# Mutating a Nanobody Against a Phytocyanin Domain

The target is a phytocyanin domain-containing protein from Pteridaceae.

Target sequence: MEGGLPFLVLLLNLYVGLSAASTFKVGGDAGWALNVDMQAWADSQRFYPGDVLEFDYNKEAHDVVEVTEEGFERCTAEDAIATFRSGADRIALQTESTRYFICSVPGHCPAGMKVRIQTV

Starting binder, a nanobody numbered sequentially along its chain: QVQLQESGGGLVQPGGSLRLSCAASGSISSFNVLGWYRQDPGKGRELVALIESSGSTFYAGSVKGRFTISRDNAKNTVYLEMSSLKPEDTAVYYCNAYRFLSGGGSANFWGQGTQVTVSS

Predicted starting complex, target first:
């Protein structure tokens, strides 16, 4: 069912559209860890609906907790929206939003294991 | 139920050294994260150093290069070697032990604290 000019044009358009959706390793090469400027990493790029965050980390040392803006500012998981601890969590950015993630292990969020992700 | 007891605090001149010890009433090998925190009067507890089960460490910027966290699993003891001490290091120092539970919760234990005073 392939061939012809309309099919080729459709495939090129689909390819361009697919290249607009990306998977981002949170924290870059270092991943989700202490001693990473997570917010500088996040602010260096743009996130769109359809993009995926990948949190890679030692699950014996960290977790990933989605929190409210207040939980992010106070470094508390008391208002946790979702909790992940697989060591390789993939989280879809389905809509325009601002989402907040912390590590809930004591001391880690105040030490910089937190990130605000704005999806535009 | 693990109890943690700190020792080794005291009065020291600027530029001096101290070794803090934290003796656990049980095995420390099962904890995911062990740490040292400190607290000034009227302020919250501040993270000083962490050691993960993997052996990876974290240090607050204010102590990096001067303090070293370590552990001795055979003695169930966590250490903080402090050198080049400054008046700003004056605080009560607390030992912390943290473990994820298989059921999805966590266990978090604190010591009673030991006073470190660096005289000006």
């Amino acid at each position: 069912m392939e061939g012809g000019l309309p099919f080729l044009v459709l495939l090129l358009n689909l390819y361009v559209g697919l290249s607009a959706a990306s998977t981002f390793k949170v924290g870059g090469d270092a991943g989700w860890a202490l001693n990473v400027d997570m917010q500088a990493w996040a602010d260096s790029q743009r996130f769109y609906p359809g993009d995926v965050l990948e949190f890679d980390y030692n699950k014996e040392a960290h977790d990933v907790v989605e929190v409210t803006e207040e939980g992010f500012e106070r470094c508390t998981a008391e208002d946790a929206i979702a909790t992940f601890r697989s060591g390789a969590d993939r989280i879809a950015l389905q809509t325009e939003s601002t989402r907040y993630f912390i590590c809930s292990v004591p001391g880690h969020c105040p030490a910089g294991m937190k990130v605000r992700i704005q999806t535009v | 139920q693990v109890q943690l007891q700190e020792s080794g605090g005291g009065l020291v001149q600027p530029g001096g050294s101290l070794r803090l010890s934290c003796a656990a009433s049980g095995s420390i090998s099962s904890f995911n994260v062990l740490g040292w925190y400190r607290q000034d009067p009227g302020k919250g507890r501040e993270l000083v150093a962490l050691i993960e089960s993997s052996g990876s460490t974290f240090y607050a910027g204010s102590v990096k290069g001067r303090f070293t966290i370590s552990r001795d699993n055979a003695k169930n003891t966590v250490y903080l070697e402090m050198s080049s001490l400054k008046p700003e290091d004056t605080a009560v120092y607390y030992c912390n032990a943290y473990r994820f539970l298989s059921g999805g919760g966590s266990a978090n234990f604190w010591g009673q604290g030991t006073q470190v005073t660096v005289s000006s």

Every structure here is modelled and every outcome is a computed prediction about the interface, not a measured affinity.

## 1. S54T

The first template is the starting binder itself. The mutation S54T falls in its CDR2 loop, where S54 makes no lasting contact with the target. The mutant ranks about the same as the template, which therefore stays unchanged. T54 comes only marginally close to the target's N58. One extra methyl group at the edge of the interface probably adds too little contact to matter.

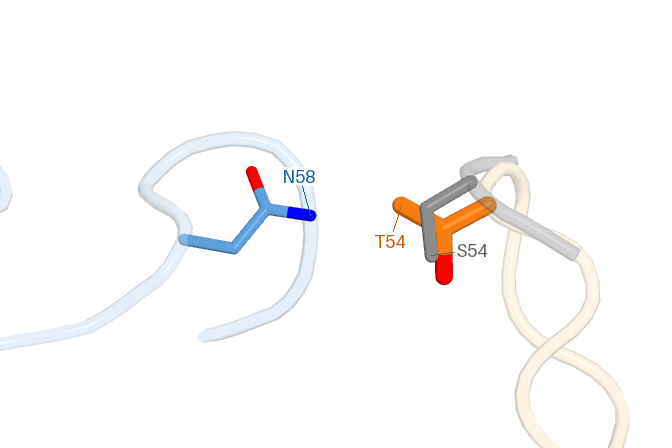
S54T in close-up, with the old side chain in gray, the new one in orange and the target's N58 in blue. The close-ups each come from a single predicted structure, whose polar contacts are dashed; the text goes by what most predictions agree on, which may be fewer bonds.

## 2. F100L

F100 sits in the binder's CDR3 loop and rests against the target's H62, D63, R85 and V105. The mutation F100L replaces its aromatic ring with a smaller, branched side chain. Predicted affinity is about level with the template's, and the starting binder remains the template. L100 now leans on the target's E60 instead of the four residues F100 touched. Leucine is still hydrophobic, which may be why the change of partners costs so little.

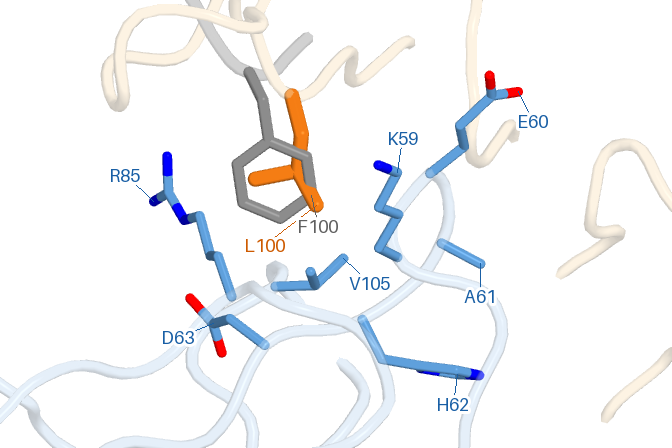
F100L in close-up, with the target's K59, E60, A61, H62, D63, R85 and V105.

## 3. F58Y and N108T

This mutant carries two mutations. F58, in CDR2, lies against the target's L34, N35 and A111, while N108, in CDR3, makes only slight contact with the target's P106. F58Y adds a hydroxyl to the ring, and N108T swaps one small polar residue for another.

No clear change in predicted binding follows, and the template is kept. Y58 touches the same three target residues as F58, and T108 keeps the slight contact with P106. Elsewhere, the binder's Y37 loses its hydrogen bond to the backbone of the target's G107. Both substitutions are conservative, which probably explains the similar ranking.

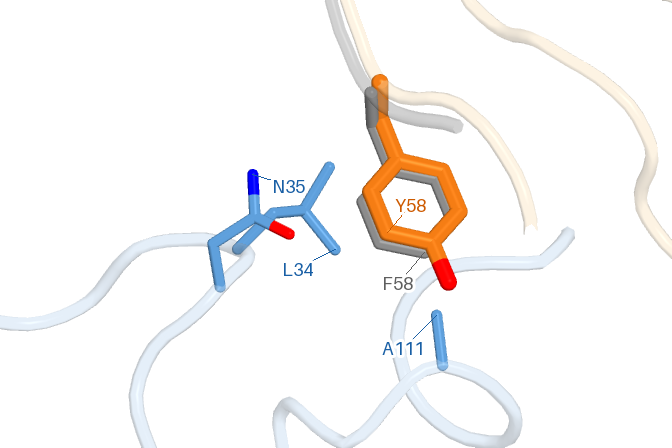
F58Y in close-up, with the target's L34, N35 and A111.

## 4. S56T and F100W

Two mutations arrive together again. S56, in CDR2, has no lasting contact with the target; S56T makes it slightly larger. F100, in CDR3, still rests against the target's H62, D63, R85 and V105, and F100W gives it a bigger aromatic side chain.

The pair ranks better than the template, so T56 and W100 are both carried forward. W100 keeps its contacts with D63, R85 and V105 and adds E60 while leaving H62. T56 grazes the target's N35. The broader aromatic surface of tryptophan may help, but the two mutations were not separated, so neither can be given the credit.

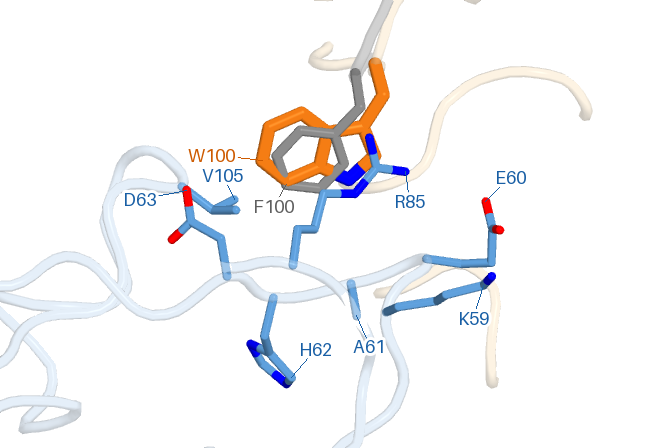
F100W in close-up, with the target's K59, E60, A61, H62, D63, R85 and V105.

## 5. E52Q and W100D

In the new template, E52 of CDR2 rests against the target's L34 and A61 and hydrogen-bonds to H62. W100 lies against the target's E60, D63, R85 and V105. E52Q removes a negative charge, and W100D replaces a large aromatic side chain with a small, negatively charged one.

Predicted binding is far weaker, and the template stands. The model offers no dependable placement for this mutant, so contacts for Q52 and D100 cannot be read. Aspartate gives up tryptophan's aromatic surface and puts a negative charge near the acidic E60 and D63, a plausible cause, though E52Q may share the blame.

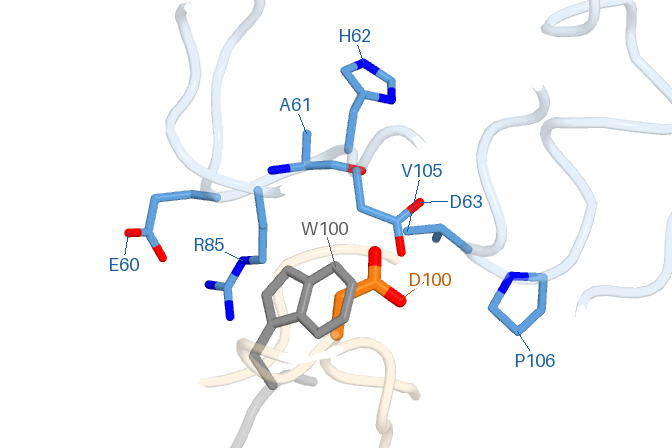
W100D, with the variant laid onto the earlier design's pose, near the target's E60, A61, H62, D63, R85, V105 and P106.

## 6. T56L

T56 of CDR2 makes only a slight contact with the target's N35. T56L exchanges its hydroxyl for a larger, fully hydrophobic side chain. The mutant and the template rank about equally, so T56 stays.

L56 has no lasting contact with the target. Around it, the backbone hydrogen bond from the binder's T57 to N35 disappears, while Y37 gains contact with the target's P106, L50 with H108 and F58 with N35. These small gains and losses may simply offset one another.

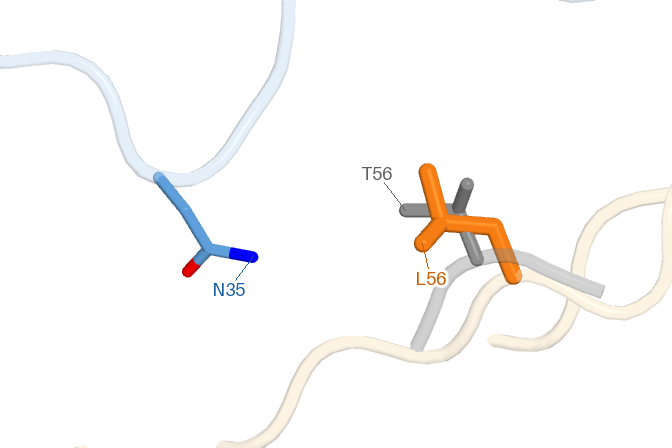
T56L in close-up, with the target's N35.

## 7. Y98I

Y98, in CDR3, rests against the target's V105 and P106. Y98I keeps a hydrophobic side chain there but removes the aromatic ring. The mutant ranks far worse than the template, which is retained. With no reliable modelled placement, its new contacts are unknown. The likeliest reason is the lost ring, since isoleucine is hydrophobic but offers no flat aromatic face to V105 and P106.

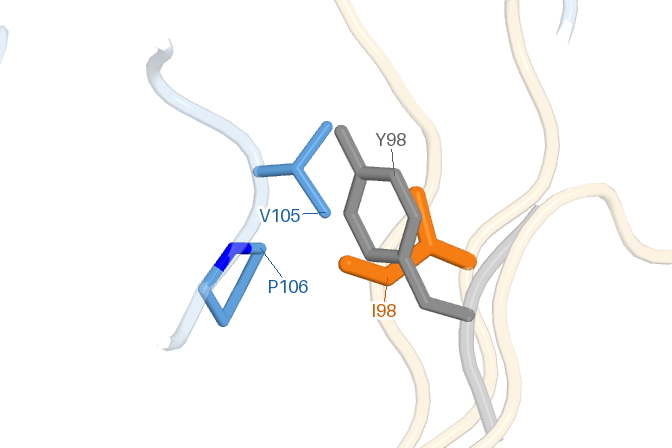
Y98I in close-up, with the target's V105 and P106.

## 8. W100Q

Here W100 is changed alone. In the template it covers the target's E60, D63, R85 and V105, and W100Q puts a smaller, polar side chain in its place. The mutation is predicted to weaken binding, so W100 is kept.

Q100 forms a hydrogen bond to the backbone of the target's H62, but the tryptophan's contacts are gone, as is the hydrogen bond from the binder's E52 to H62. One new polar contact probably does not repay the loss of so much aromatic surface.

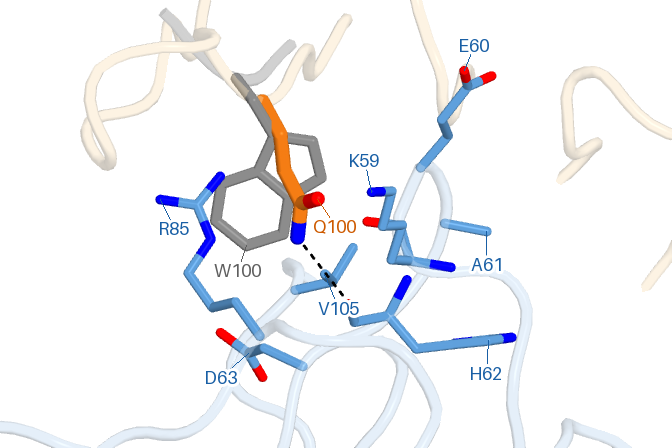
W100Q in close-up, with the target's K59, E60, A61, H62, D63, R85 and V105.

## 9. N32Y

N32, in the CDR1 loop, rests against the target's E60 and hydrogen-bonds to both its backbone and its side chain. N32Y introduces a much larger aromatic residue. Predicted affinity is lower, and the template does not change. Y32 has no lasting contact with the target, so everything N32 did at E60 is lost. Tyrosine may be too bulky for this spot.

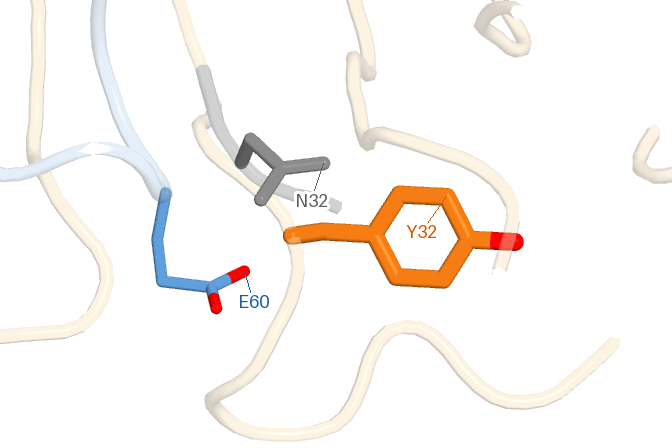
N32Y in close-up, with the target's E60.

## 10. Y98F

The mutation Y98F returns to the CDR3 residue resting against the target's V105 and P106. It keeps the ring and removes only the hydroxyl. This mutant ranks better than the template, and F98 is carried forward.

F98 touches the same two target residues, so the contacts do not account for the gain. Perhaps the plain hydrophobic ring is a better match for V105 and P106, beside which the tyrosine's hydroxyl had no recorded hydrogen bond to the target.

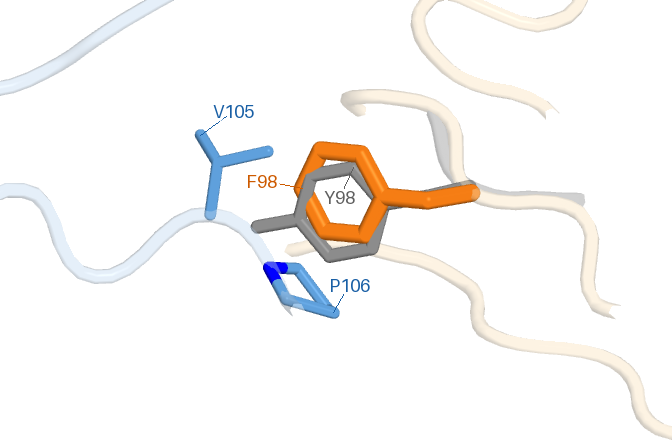
Y98F in close-up, with the target's V105 and P106.

## 11. N32V

In the current template, N32 of CDR1 hydrogen-bonds to the backbone of the target's E60. N32V replaces this polar residue with a compact hydrophobic one. Predicted binding is far stronger, and V32 joins the template alongside T56, F98 and W100.

V32 gives up the hydrogen bond and rests against the target's A61. Elsewhere in the binder, L47 gains contact with the target's P110, T56 with L34, and E52 a hydrogen bond to H108. A small hydrophobic side chain probably suits A61, itself small and nonpolar.

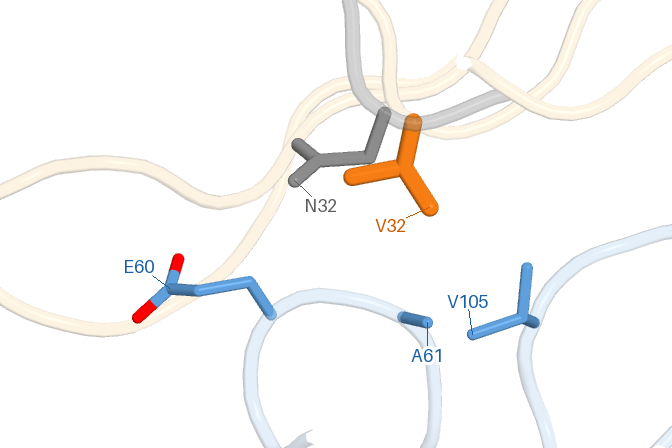
N32V in close-up, with the target's E60, A61 and V105.

## 12. V32W and E52L

V32 now rests against the target's A61, while E52 of CDR2 touches L34 and hydrogen-bonds to H108. V32W greatly enlarges the CDR1 side chain, and E52L trades a charged residue for a hydrophobic one.

The double mutant ranks far worse, leaving the template as it was. The binder settles differently on the target. W32 has no lasting contact, and L52 rests against A61 without the hydrogen bond to H108. V33 loses V105, L47 moves from G107 to L34, and Y37 shifts its hydrogen bond from the backbone of G107 to that of P106, which it also touches. Tryptophan's size may force the shift, but the loss of E52's charge could matter too.

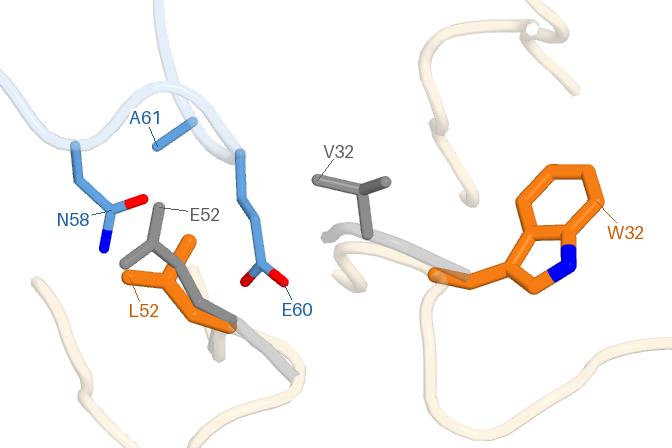
V32W and E52L, with the old binder laid onto the new pose, near the target's N58, E60 and A61.

## 13. F58Q

F58, in CDR2, rests against the target's A111 in this template. F58Q substitutes a polar, non-aromatic side chain. Predicted binding is weaker than the template's, so F58 remains.

Q58 touches the target's L34 rather than A111. The binder's E52 gains contact with H108, but T56 loses L34 and T57 loses its backbone hydrogen bond to N35. A polar glutamine is probably a poorer partner than phenylalanine for nonpolar residues such as A111 and L34.

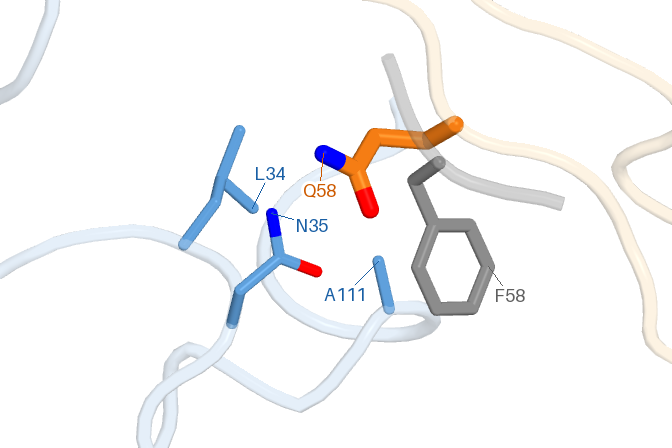
F58Q in close-up, with the target's L34, N35 and A111.

## 14. F58I and W100Y

F58 again starts against the target's A111. W100 rests against E60, D63, R85 and V105 and hydrogen-bonds to the backbone of E60. F58I removes an aromatic ring, and W100Y installs a smaller one.

Together they are predicted to weaken binding greatly, and neither is kept. I58 touches both L34 and A111. Y100 holds D63, R85 and V105 and hydrogen-bonds to the backbone and side chain of D63, but leaves E60. The binder's L47 loses G107 and P110, and T56 loses L34. Both mutations shed aromatic surface, a possible cause, though the size of the drop is not obvious from the contacts and cannot be assigned to either one.

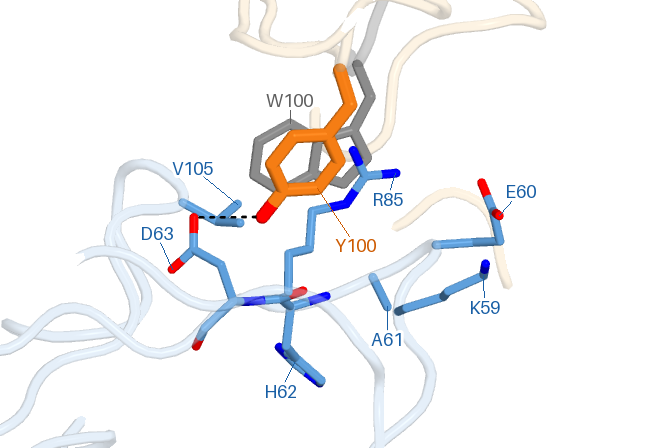
W100Y in close-up, with the target's K59, E60, A61, H62, D63, R85 and V105.

## 15. F98Y and W100R

F98Y restores the hydroxyl beside the target's V105 and P106. W100R replaces the tryptophan, with its contacts to E60, D63, R85 and V105 and its hydrogen bond to the backbone of E60, with a long, positively charged side chain.

This pair ranks worse, and the template holds. Y98 keeps V105 and P106. R100 touches E60 and R85 and hydrogen-bonds to the backbone of H62. The binder's V33 loses V105, and T56 loses L34. Placing R100 near the target's R85 brings two positive charges together, which may hurt, but F98Y could also contribute.

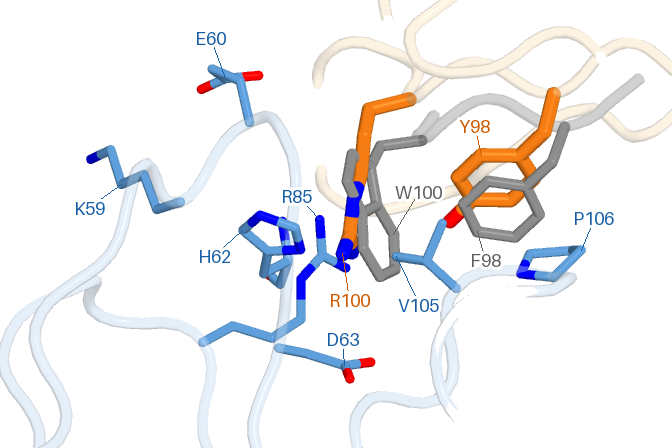
W100R and F98Y in close-up, with the target's K59, E60, H62, D63, R85, V105 and P106.

## 16. T57Q

T57, in CDR2, uses its backbone to hydrogen-bond to the target's N35. T57Q lengthens the side chain and keeps it polar. The ranking barely moves, and T57 is retained. Q57 makes the same backbone hydrogen bond. Because the side chain takes no part in that bond, its identity probably matters little here.

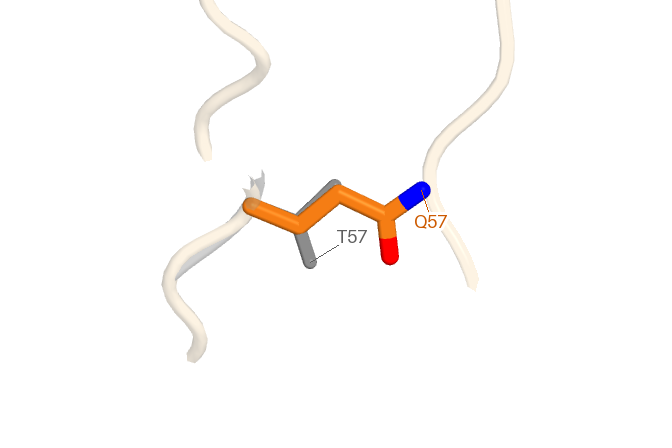
T57Q in close-up, with no target residue close enough to be drawn.

## 17. L50A and T57E

L50, in CDR2, rests against the target's G107, and T57 makes its backbone hydrogen bond to N35. L50A cuts the hydrophobic side chain down to a methyl group, while T57E adds a negative charge.

Predicted affinity is far lower, so both original residues stay. A50 makes only slight contact with P106, and E57 has no lasting contact, its backbone hydrogen bond included. F58 gains L34, G107 and H108, but V32 loses A61, L47 loses P110 and E52 loses L34. Shrinking L50 probably removes useful hydrophobic surface, though the effect of T57E cannot be separated from it.

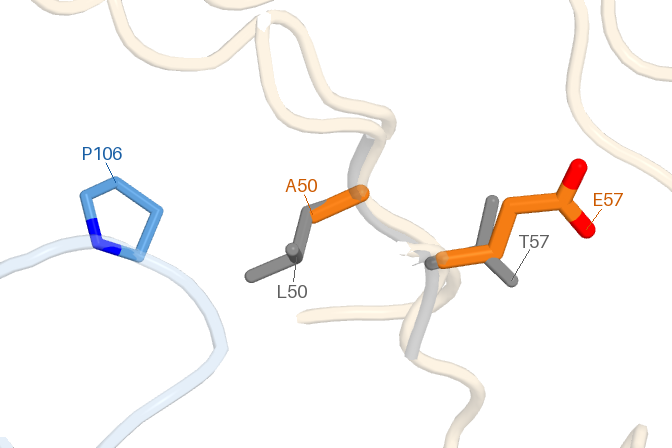
L50A and T57E, with the old binder laid onto the new pose, near the target's P106.

## 18. V32F

V32F enlarges the CDR1 side chain that rests against the target's A61 and makes it aromatic. The mutant ranks far worse than the template, and V32 stays.

F32 lies against E60 instead of A61. The binder's Y37 gains a hydrogen bond to the backbone of P106, but L47 loses P110 and T56 loses L34. Phenylalanine, though hydrophobic like valine, is probably too large to keep the contact with A61.

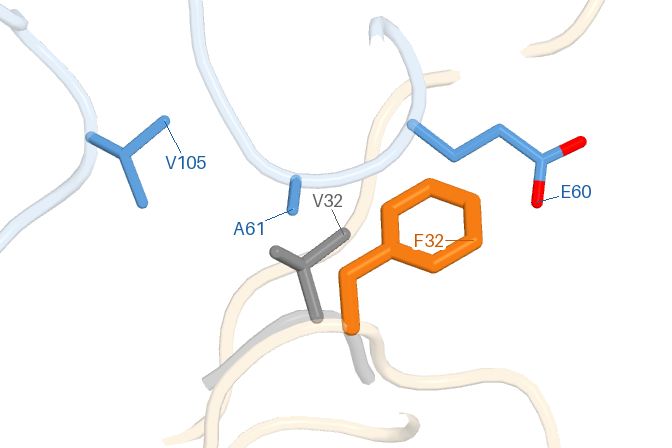
V32F in close-up, with the target's E60, A61 and V105.

## 19. V33L and L50G

V33, in CDR1, rests against the target's V105, and L50 against G107. V33L lengthens one hydrophobic side chain, and L50G removes the other entirely.

Predicted binding is far weaker, and neither mutation is adopted. L33 moves to P106, while G50 has no lasting contact. F58 gains L34, G107 and H108, evidently without making up the difference. Losing the leucine side chain at position 50 is a plausible cause, but V33L may contribute.

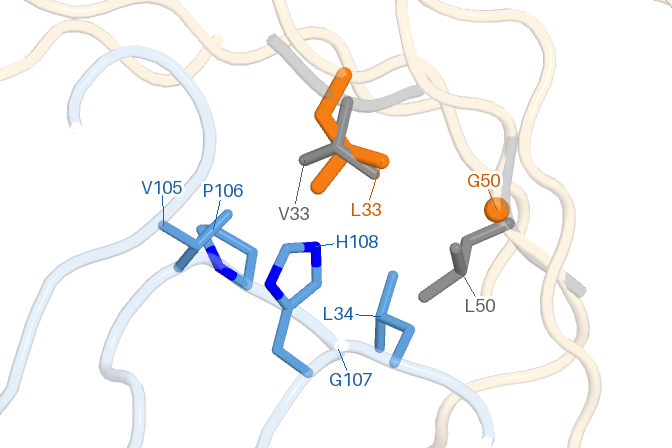
V33L and L50G in close-up, with the target's L34, V105, P106, G107 and H108.

## The best design

The best design is the template formed at N32V. It differs from the starting binder by N32V, S56T, Y98F and F100W, and its predicted binding is far stronger.

Final binder sequence: QVQLQESGGGLVQPGGSLRLSCAASGSISSFVVLGWYRQDPGKGRELVALIESSGTTFYAGSVKGRFTISRDNAKNTVYLEMSSLKPEDTAVYYCNAFRWLSGGGSANFWGQGTQVTVSS

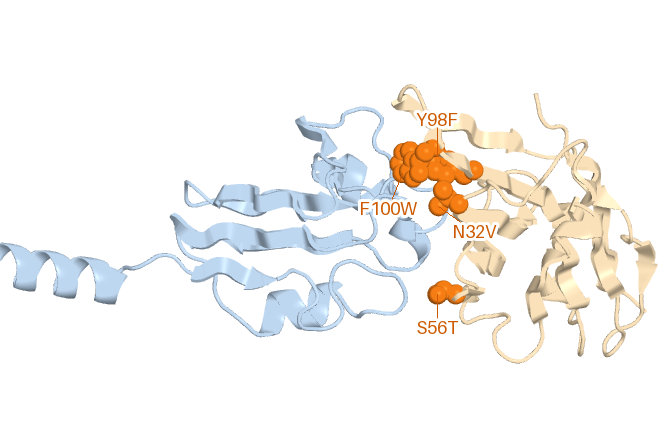
The whole final complex, with the target in pale blue, the binder in pale orange and the side chains that differ from the start as orange spheres.

## What this target wants from a binder

The predictions favor a largely hydrophobic binder surface, with a few polar contacts around it.

Position 32 wants a small hydrophobic side chain against the target's A61. Valine outranks asparagine by a wide margin, while tyrosine and phenylalanine each do worse than the residue they replace. Tryptophan also fails, though only alongside E52L.

Position 98 wants an aromatic ring against V105 and P106, with phenylalanine favored over tyrosine. Isoleucine is strongly disfavored.

Position 100 favors tryptophan, which spans E60, D63, R85 and V105. Glutamine alone is worse. Aspartate, tyrosine and arginine also do worse, but always with a second mutation. Leucine matched phenylalanine in the starting binder and was never compared directly with tryptophan.

Position 58 favors phenylalanine near L34 and A111. Tyrosine seems tolerated, glutamine is worse, and isoleucine appears only in a failing pair.

L50, V33 and E52 look worth keeping, but less certainly, because each was changed only in pairs. L50 and V33 supply hydrophobic contacts to G107 and V105, and E52 touches L34 and hydrogen-bonds to H108.

Position 57 contributes a backbone hydrogen bond to N35 and accepts glutamine. Positions 54 and 56 tolerate the single changes tried. The binder's Y37 and L47 also touch the target, but they were never varied, so their preferences remain open.

Above all, the predictions advise against bulky side chains at position 32, loss of the ring at position 98, and trading the tryptophan at position 100 for a polar or charged residue.